# Fitting a helical minibinder to GrpB

This site on glutamate-rich protein GrpB posed a mixed chemical problem. Aromatic and aliphatic side chains lay among lysines and arginines, beside an exposed strand edge, so a binder had to cover greasy surface while compensating any polar groups it took out of water.

Target sequence: MSPSLEEMSLEELWQLFPIFLREHDAAWKDWYEAERLRLLSFMPEHQIVRLSHIGSTSVETIWAKPIVDILLEIPIETDMAAMRESLLQNGYLLMSESKGRMSFNKGYTPSGFAERVFHLHLRYEGDHDELYFRDYLQEHHAVAKDYEKLKLSLWKQYEHNRDAYTEAKTDFIKKYTEEAKRLYGGRYEREDV

Starting minibinder, 63 residues: EEKYEILDSILKAIKSVDNPKAKAKLFKLYSIFDDFFDDSEDEEINEEFFSDIIKSFLESILT

Predicted starting complex, target first:
């Protein structure tokens, strides 16, 4: 028996946060592959540099929320606004943007979450540090577990100090992304014409 | 700043809802938005999108 959520303080609600994490589900790769094919069906082939499964659901050794992150890289000459319109017509909604970046959600509906939820990160080619971080965690299981533990401990420790939480997480990601670039350097560079 | 206002509105909704399953859905929504804001801290959020989702969740709870 658990107390009514209505009666719980913010601190008590934070103690429930781990129950929204799921042990790695091999189906998340299938979700990604199905959505990858859907994306390819409505976007011109020449407008896609790379589609990638990124984020915690792409790392088999750690728990994650069931949200599949997709990295979509487009050619530097491509009109990002046109790509936004294509995504909007195909079930994606704009969540945020900055210069050269847009992030979208697919799966939020008026009746709740769809069975499969995607966050799509639209980038110009080369803006892909997440690939190096993913590869590093996939190859270094102990570091992946450290990342998992860091996220859980920071949620408990910094529940009222979000800036400190973000900074500590960012420092971890930056450290191992730089290490990954040193180890794997050039892996995702396009060939010259 | 606006990200924290969005998260706070979800917490207020959680406190006002009696149904345990509805509370769990709202807390899951909070967790997902919090993760997204953490991952996109340098990006300007689409406030209308987040407001519309929260409104839709609240309406679904009433039905």

All structures here were computed rather than measured, and every verdict on binding was a prediction drawn from a modelled interface.

The binder laid its second helix across the site, ran the following loop along the target strand, and rested its third helix near target M95, Y108 and F113. A script chose the replacements, building each candidate on the best design so far, the incumbent, against which it was judged.

## The aromatic patch and the strand edge

The first candidate, Y4->W/F33->A, changed a first-helix tyrosine that lay against target R162 and a second-helix phenylalanine that touched target Y108. The modelled interaction got much weaker, and the binder could no longer be placed reliably. Either the added bulk or the lost ring could have been responsible.

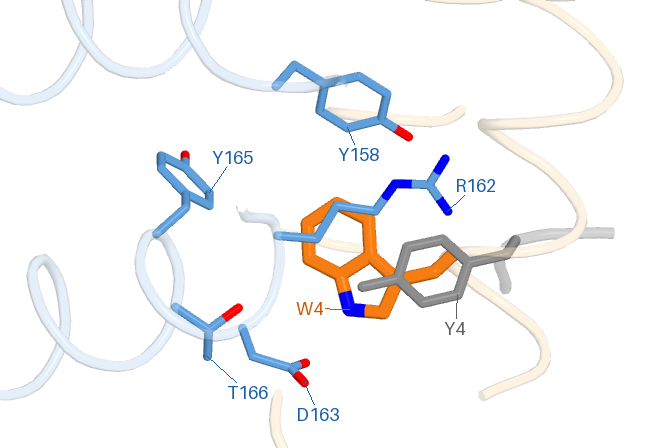
Binder Y4->W near target R162 and Y165, with the old side chain gray, the new one orange and target residues blue. These views use one predicted model apiece and draw its polar contacts as dashes; the discussion ignores those that don't recur across predictions.

In the second helix, K28->R replaced a lysine resting on target F20 and F113. This was predicted to boost binding, and the candidate became the incumbent. Arginine kept the same partners and the same charge; its flat guanidinium group may simply have suited aromatic neighbours better than a lysine tip did.

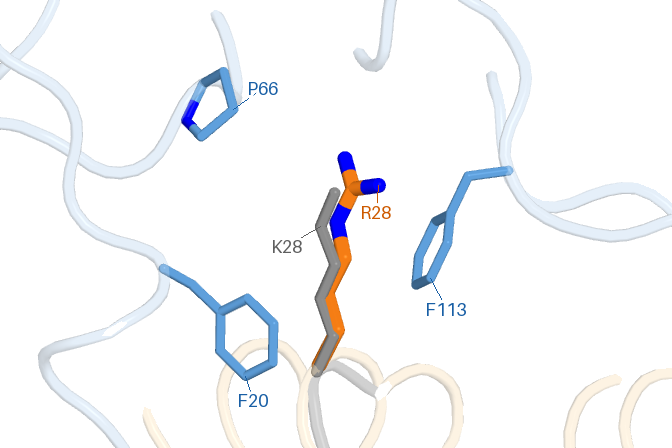
Binder K28->R beside target F20, P66 and F113.

N46->L/F57->V altered the loop and the third helix together. Binder N46 had hydrogen-bonded to the backbone of target L94 and M95, while binder F57 had covered target G112 and F113. Predicted binding fell sharply, and no dependable binding arrangement emerged. Leucine's side chain cannot donate a hydrogen bond and valine has less reach than phenylalanine, so both were plausible causes.

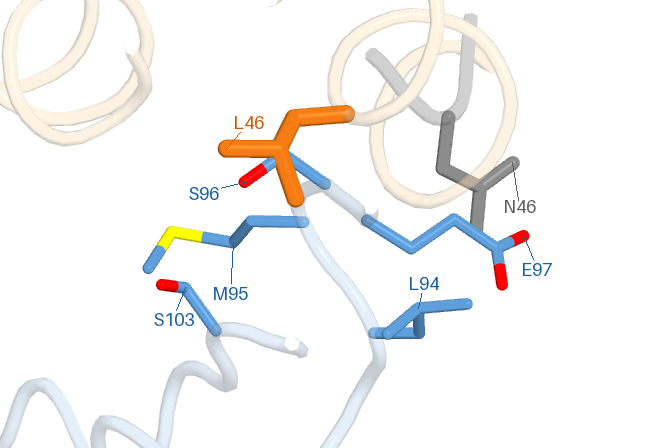
Binder N46->L, laid onto the earlier design's pose, near target L94, M95 and S96.

Binder F36 sat against target M95, S96, S103 and H119, and F36->Y added just a hydroxyl to it. The replacement was predicted to diminish binding greatly. With the resulting pose uncertain, I could only infer that the ring's tip lacked either room or a partner for a polar group.

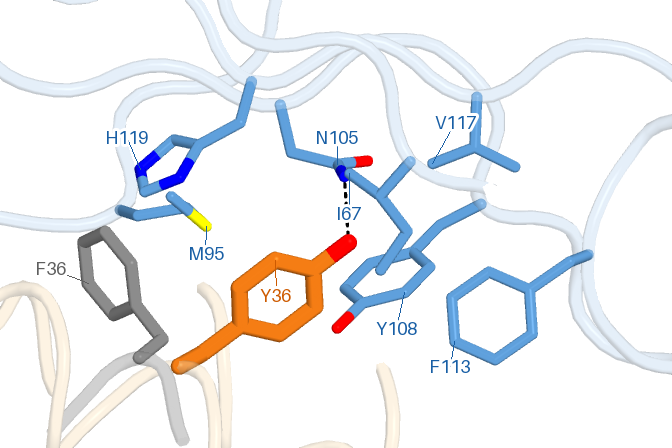
Binder F36->Y among target M95, N105, Y108 and H119.

S31->G removed a side chain that touched target F17, at a position also hydrogen-bonded to target K65. The modelled interaction weakened, and the binder's placement became doubtful. Glycine gave up the hydroxyl and probably made the helix less stable as well.

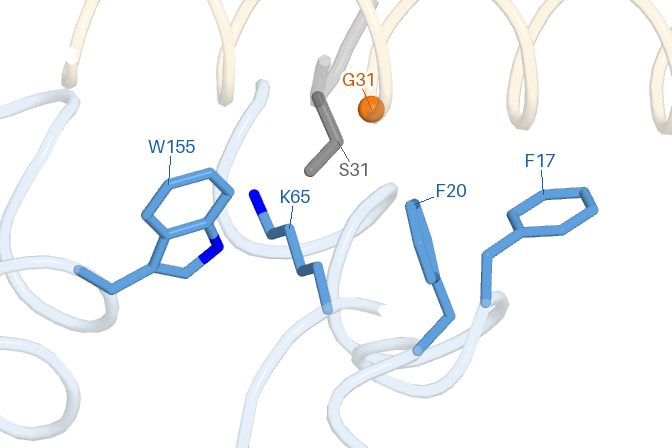
Binder S31->G near target F17, F20 and K65.

F57->L put a smaller hydrophobic residue where the ring had met target G112 and F113. Predicted binding diminished. Leucine made no lasting contact with the target, suggesting that the ring's reach mattered. Elsewhere, binder D34 gained a salt bridge to target K65, while binder D39 lost its bridge to target K169.

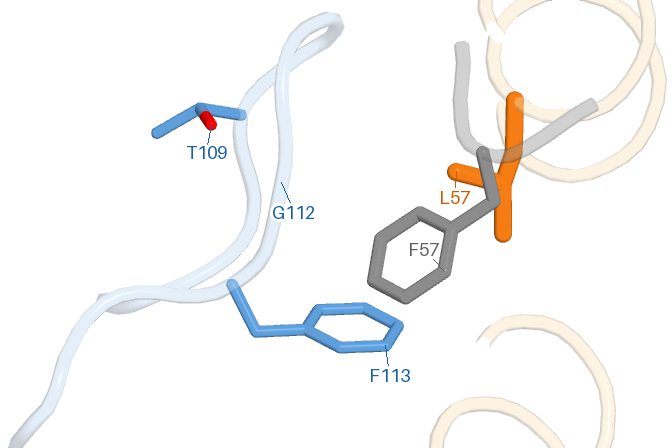
Binder F57->L next to target T109, G112 and F113.

## The central helix and its neighbours

The next candidate, I32->D, put a charge in place of an isoleucine nestled against target I67, Y108 and F113. The modelled interaction got much stronger, and this design took over as incumbent, with binder R28 retained. Aspartate still touched target I67 and Y108, but now formed a salt bridge with target K65 and a hydrogen bond to the tyrosine. Binder K25 also settled onto target F113, and binder S31 onto target F20. A position that had looked hydrophobic apparently offered polar partners that isoleucine could not use.

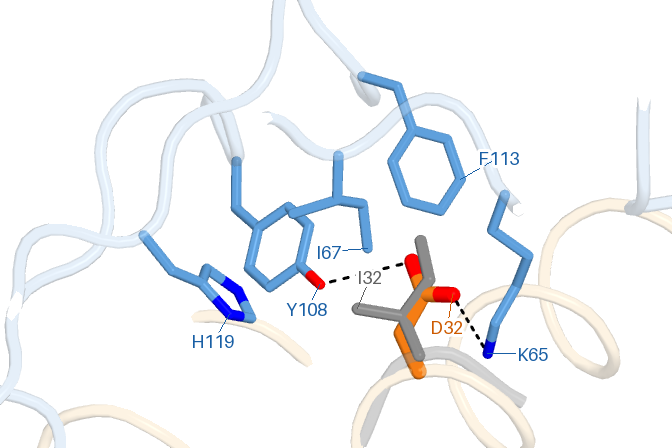
Binder I32->D among target K65, I67, Y108 and F113.

On the first helix, I14->L/K15->N changed residues touching target L5 and E6, respectively. Predicted binding was essentially unchanged, so the incumbent stayed. Neither new residue held a consistent contact, although binder L11 reached target L10 and binder D18 approached the like-charged target E6. This edge seemed able to trade contacts at little cost.

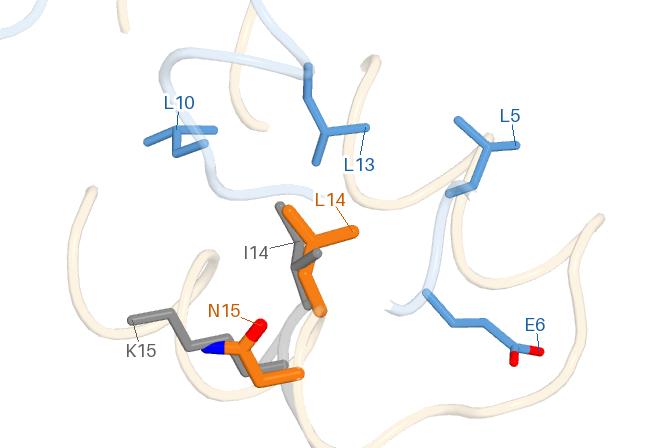
Binder I14->L/K15->N near target L5, E6, L10 and L13.

D35->L exchanged an aspartate, also salt-bridged to target K65, for a nonpolar residue of similar shape. A large drop in predicted binding followed. Leucine lay against the lysine but could not pair with its charge, and the backbone hydrogen bond between binder S31 and that lysine disappeared. Covering this charge was probably a poor substitute for neutralizing it.

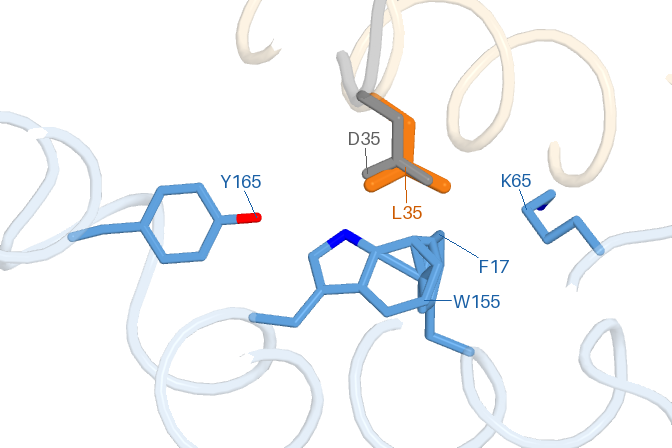
Binder D35->L beside target K65, W155 and Y165.

With S31->I, a branched side chain replaced the serine that touched target F17 and F20 and hydrogen-bonded to target K65. The modelled interaction became far weaker. Isoleucine kept both phenylalanine contacts and reached target W155, but the hydrogen bonds were gone. Taken with the glycine result, this suggested that serine's polar contribution counted for more than extra hydrophobic contact.

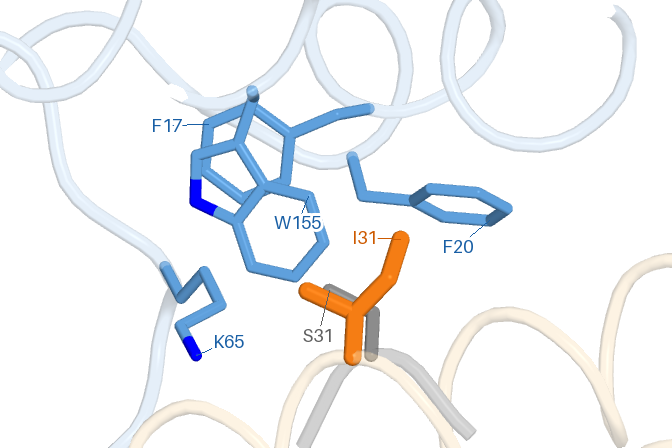
Binder S31->I among target F17, F20, K65 and W155.

K23->Y/F27->V enlarged a residue that grazed target L5 and shrank one lying across target L13, L16 and F20. The pair made little difference to predicted binding and was not kept. Tyrosine rested on target L5, and valine met target F17 and F20. Either this hydrophobic surface tolerated different shapes, or a gain offset a loss.

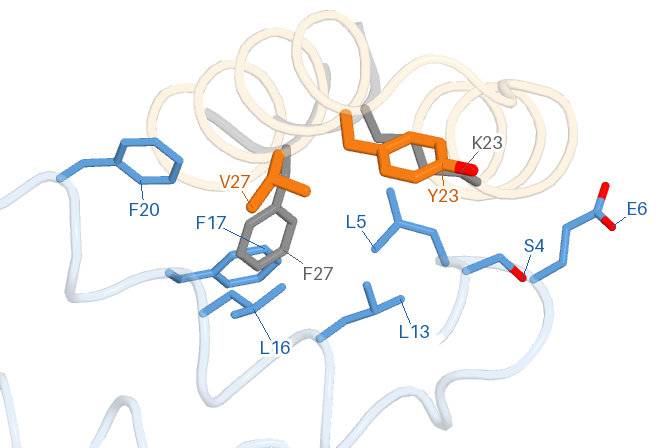
Binder K23->Y/F27->V facing target L5, L13, L16, F17 and F20.

In I14->H/F33->I, the outgoing residues had contacted target L5 and Y108, respectively. Together the replacements were predicted to diminish binding severely. Histidine only brushed target L13, isoleucine found no regular partner, and binder D32 lost its hydrogen bond to target Y108. Binder F33 may have helped position that tyrosine, though neither candidate that removed it did so alone.

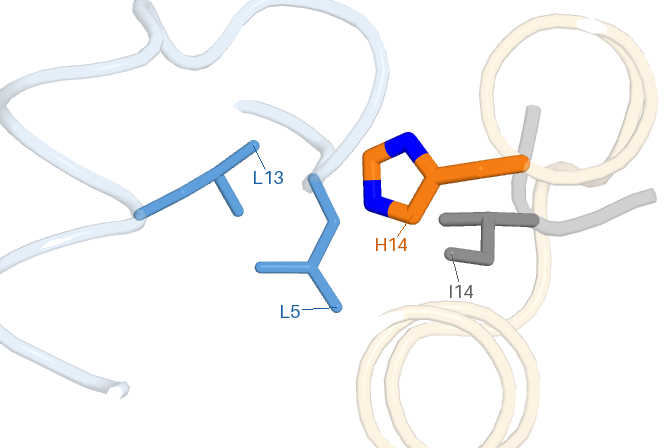
Binder I14->H near target L5 and L13.

## The loop and the length of the second helix

E43->P/F57->L combined the leucine tried earlier, opposite target G112 and F113, with a loop replacement. Binder E43 had run along target S96, E97 and S98, hydrogen-bonding to the first of these. The modelled interaction weakened greatly. Proline scarcely reached that strand, leucine this time touched target F113, and binder D34 lost its salt bridge to target R162. Proline may have distorted the loop, but the leucine had already been costly on an earlier incumbent.

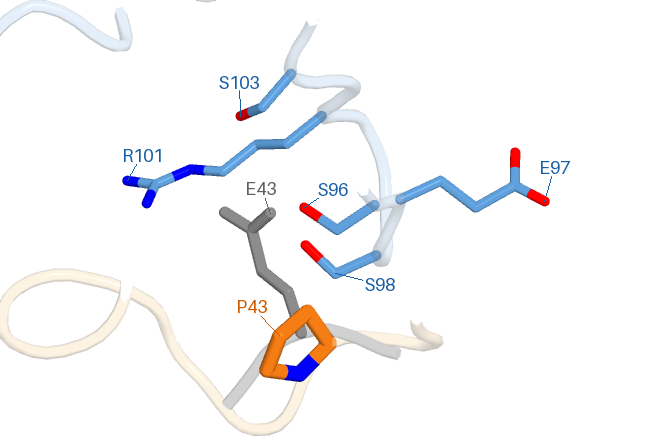
Binder E43->P alongside target S96, E97 and S98.

D32->W placed a large ring where aspartate had bonded to target K65 and Y108. Predicted binding dropped steeply. Tryptophan touched target I67, Y108 and F113, as the original isoleucine had, and made neither polar interaction. That supported the inference that the carboxylate, more than surface coverage, gave this position its value.

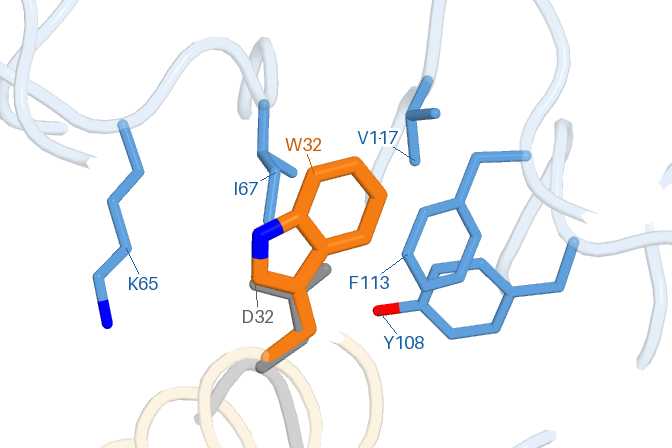
Binder D32->W among target K65, I67, Y108 and F113.

The candidate Y30->H/D42->L changed a helix residue leaning on target W14 and a loop residue just within reach of target S98. Its modelled interaction was much weaker. Histidine kept the tryptophan contact, while leucine moved against target S96 and binder E43 lost its hold there. Binder E44 also came close to the like-charged target E97. A disturbed loop was a reasonable explanation, although the smaller ring could have contributed.

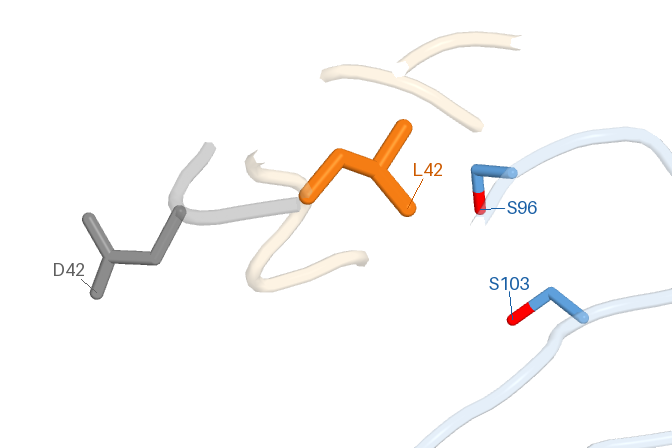
Binder D42->L near target S96 and S103.

E44->Y replaced a loop residue whose backbone hydrogen-bonded to that of target E97. It was predicted to diminish binding. The backbone bond survived and tyrosine lay against that glutamate, but neighbouring binder E43 lost its contacts with target S96 and E97. The ring perhaps won its place at its neighbour's expense.

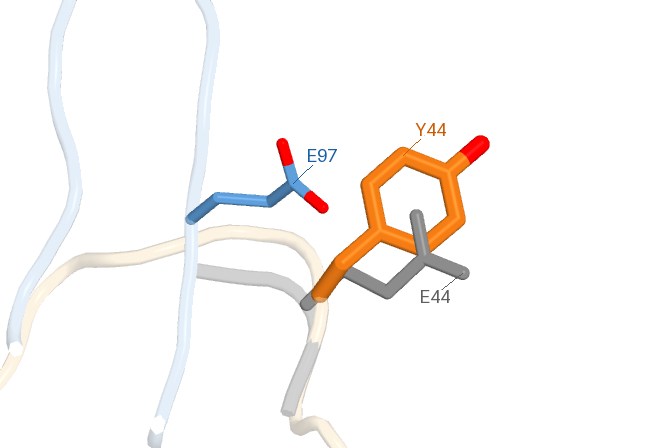
Binder E44->Y beside target E97.

D32->V/I53->Q approached target Y108 from two helices: the aspartate had bonded to it and to target K65, and the isoleucine had rested against it. The computed interaction got far weaker, leaving no trustworthy pose. Loss of the carboxylate fitted the other results at binder position 32, but a polar glutamine at a hydrophobic contact might also have hurt.

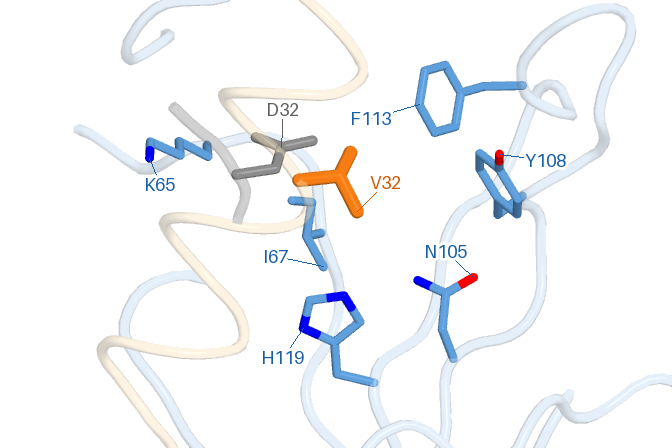
Binder D32->V near target K65, I67 and Y108.

A24->E/F27->M replaced an alanine that skimmed target F20 and the phenylalanine spanning target L13, L16 and F20. The pair was predicted to boost binding and was carried forward. Glutamate made fuller contact with target F20, while methionine retained target L16 and F20. A longer side chain and a more flexible one may have fitted around that ring better, but their contributions were not separated.

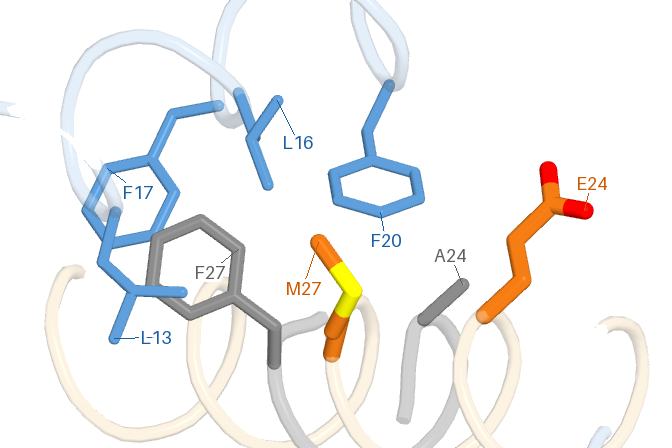
Binder A24->E/F27->M facing target L13, L16, F17 and F20.

## The whole interface

The best design overall carried A24->E/F27->M/K28->R/I32->D. Its interface was modelled with confidence, and its predicted binding was much stronger than that of the starting design.

Final sequence: EEKYEILDSILKAIKSVDNPKAKEKLMRLYSDFDDFFDDSEDEEINEEFFSDIIKSFLESILT

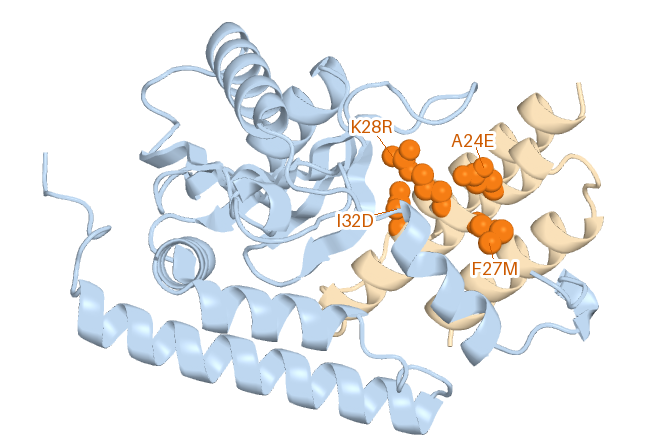
The final complex, with the target pale blue, the binder pale orange and side chains that differ from the start as orange spheres.

The predictions favored a polar centre within an aromatic and hydrophobic surround. At the centre, that meant aspartates at binder positions 32 and 35 and a small hydrogen-bonding serine at 31, all engaging target K65. Binder D34, D38 and D39 paired with other basic target residues, though they were never varied. Around target F20 and F113, the models preferred arginine at binder position 28, phenylalanine at 57, and glutamate with methionine at 24 and 27. Against the target strands, they preferred phenylalanine to tyrosine at binder position 36.

Paired replacements gave less direct support for keeping binder F33 and I53 on target Y108, and binder E43 and N46 hydrogen-bonded along the strand. The predictions argued against bulky or rigid replacements in that loop and, most consistently, against trading a polar partner of target K65 for more hydrophobic contact.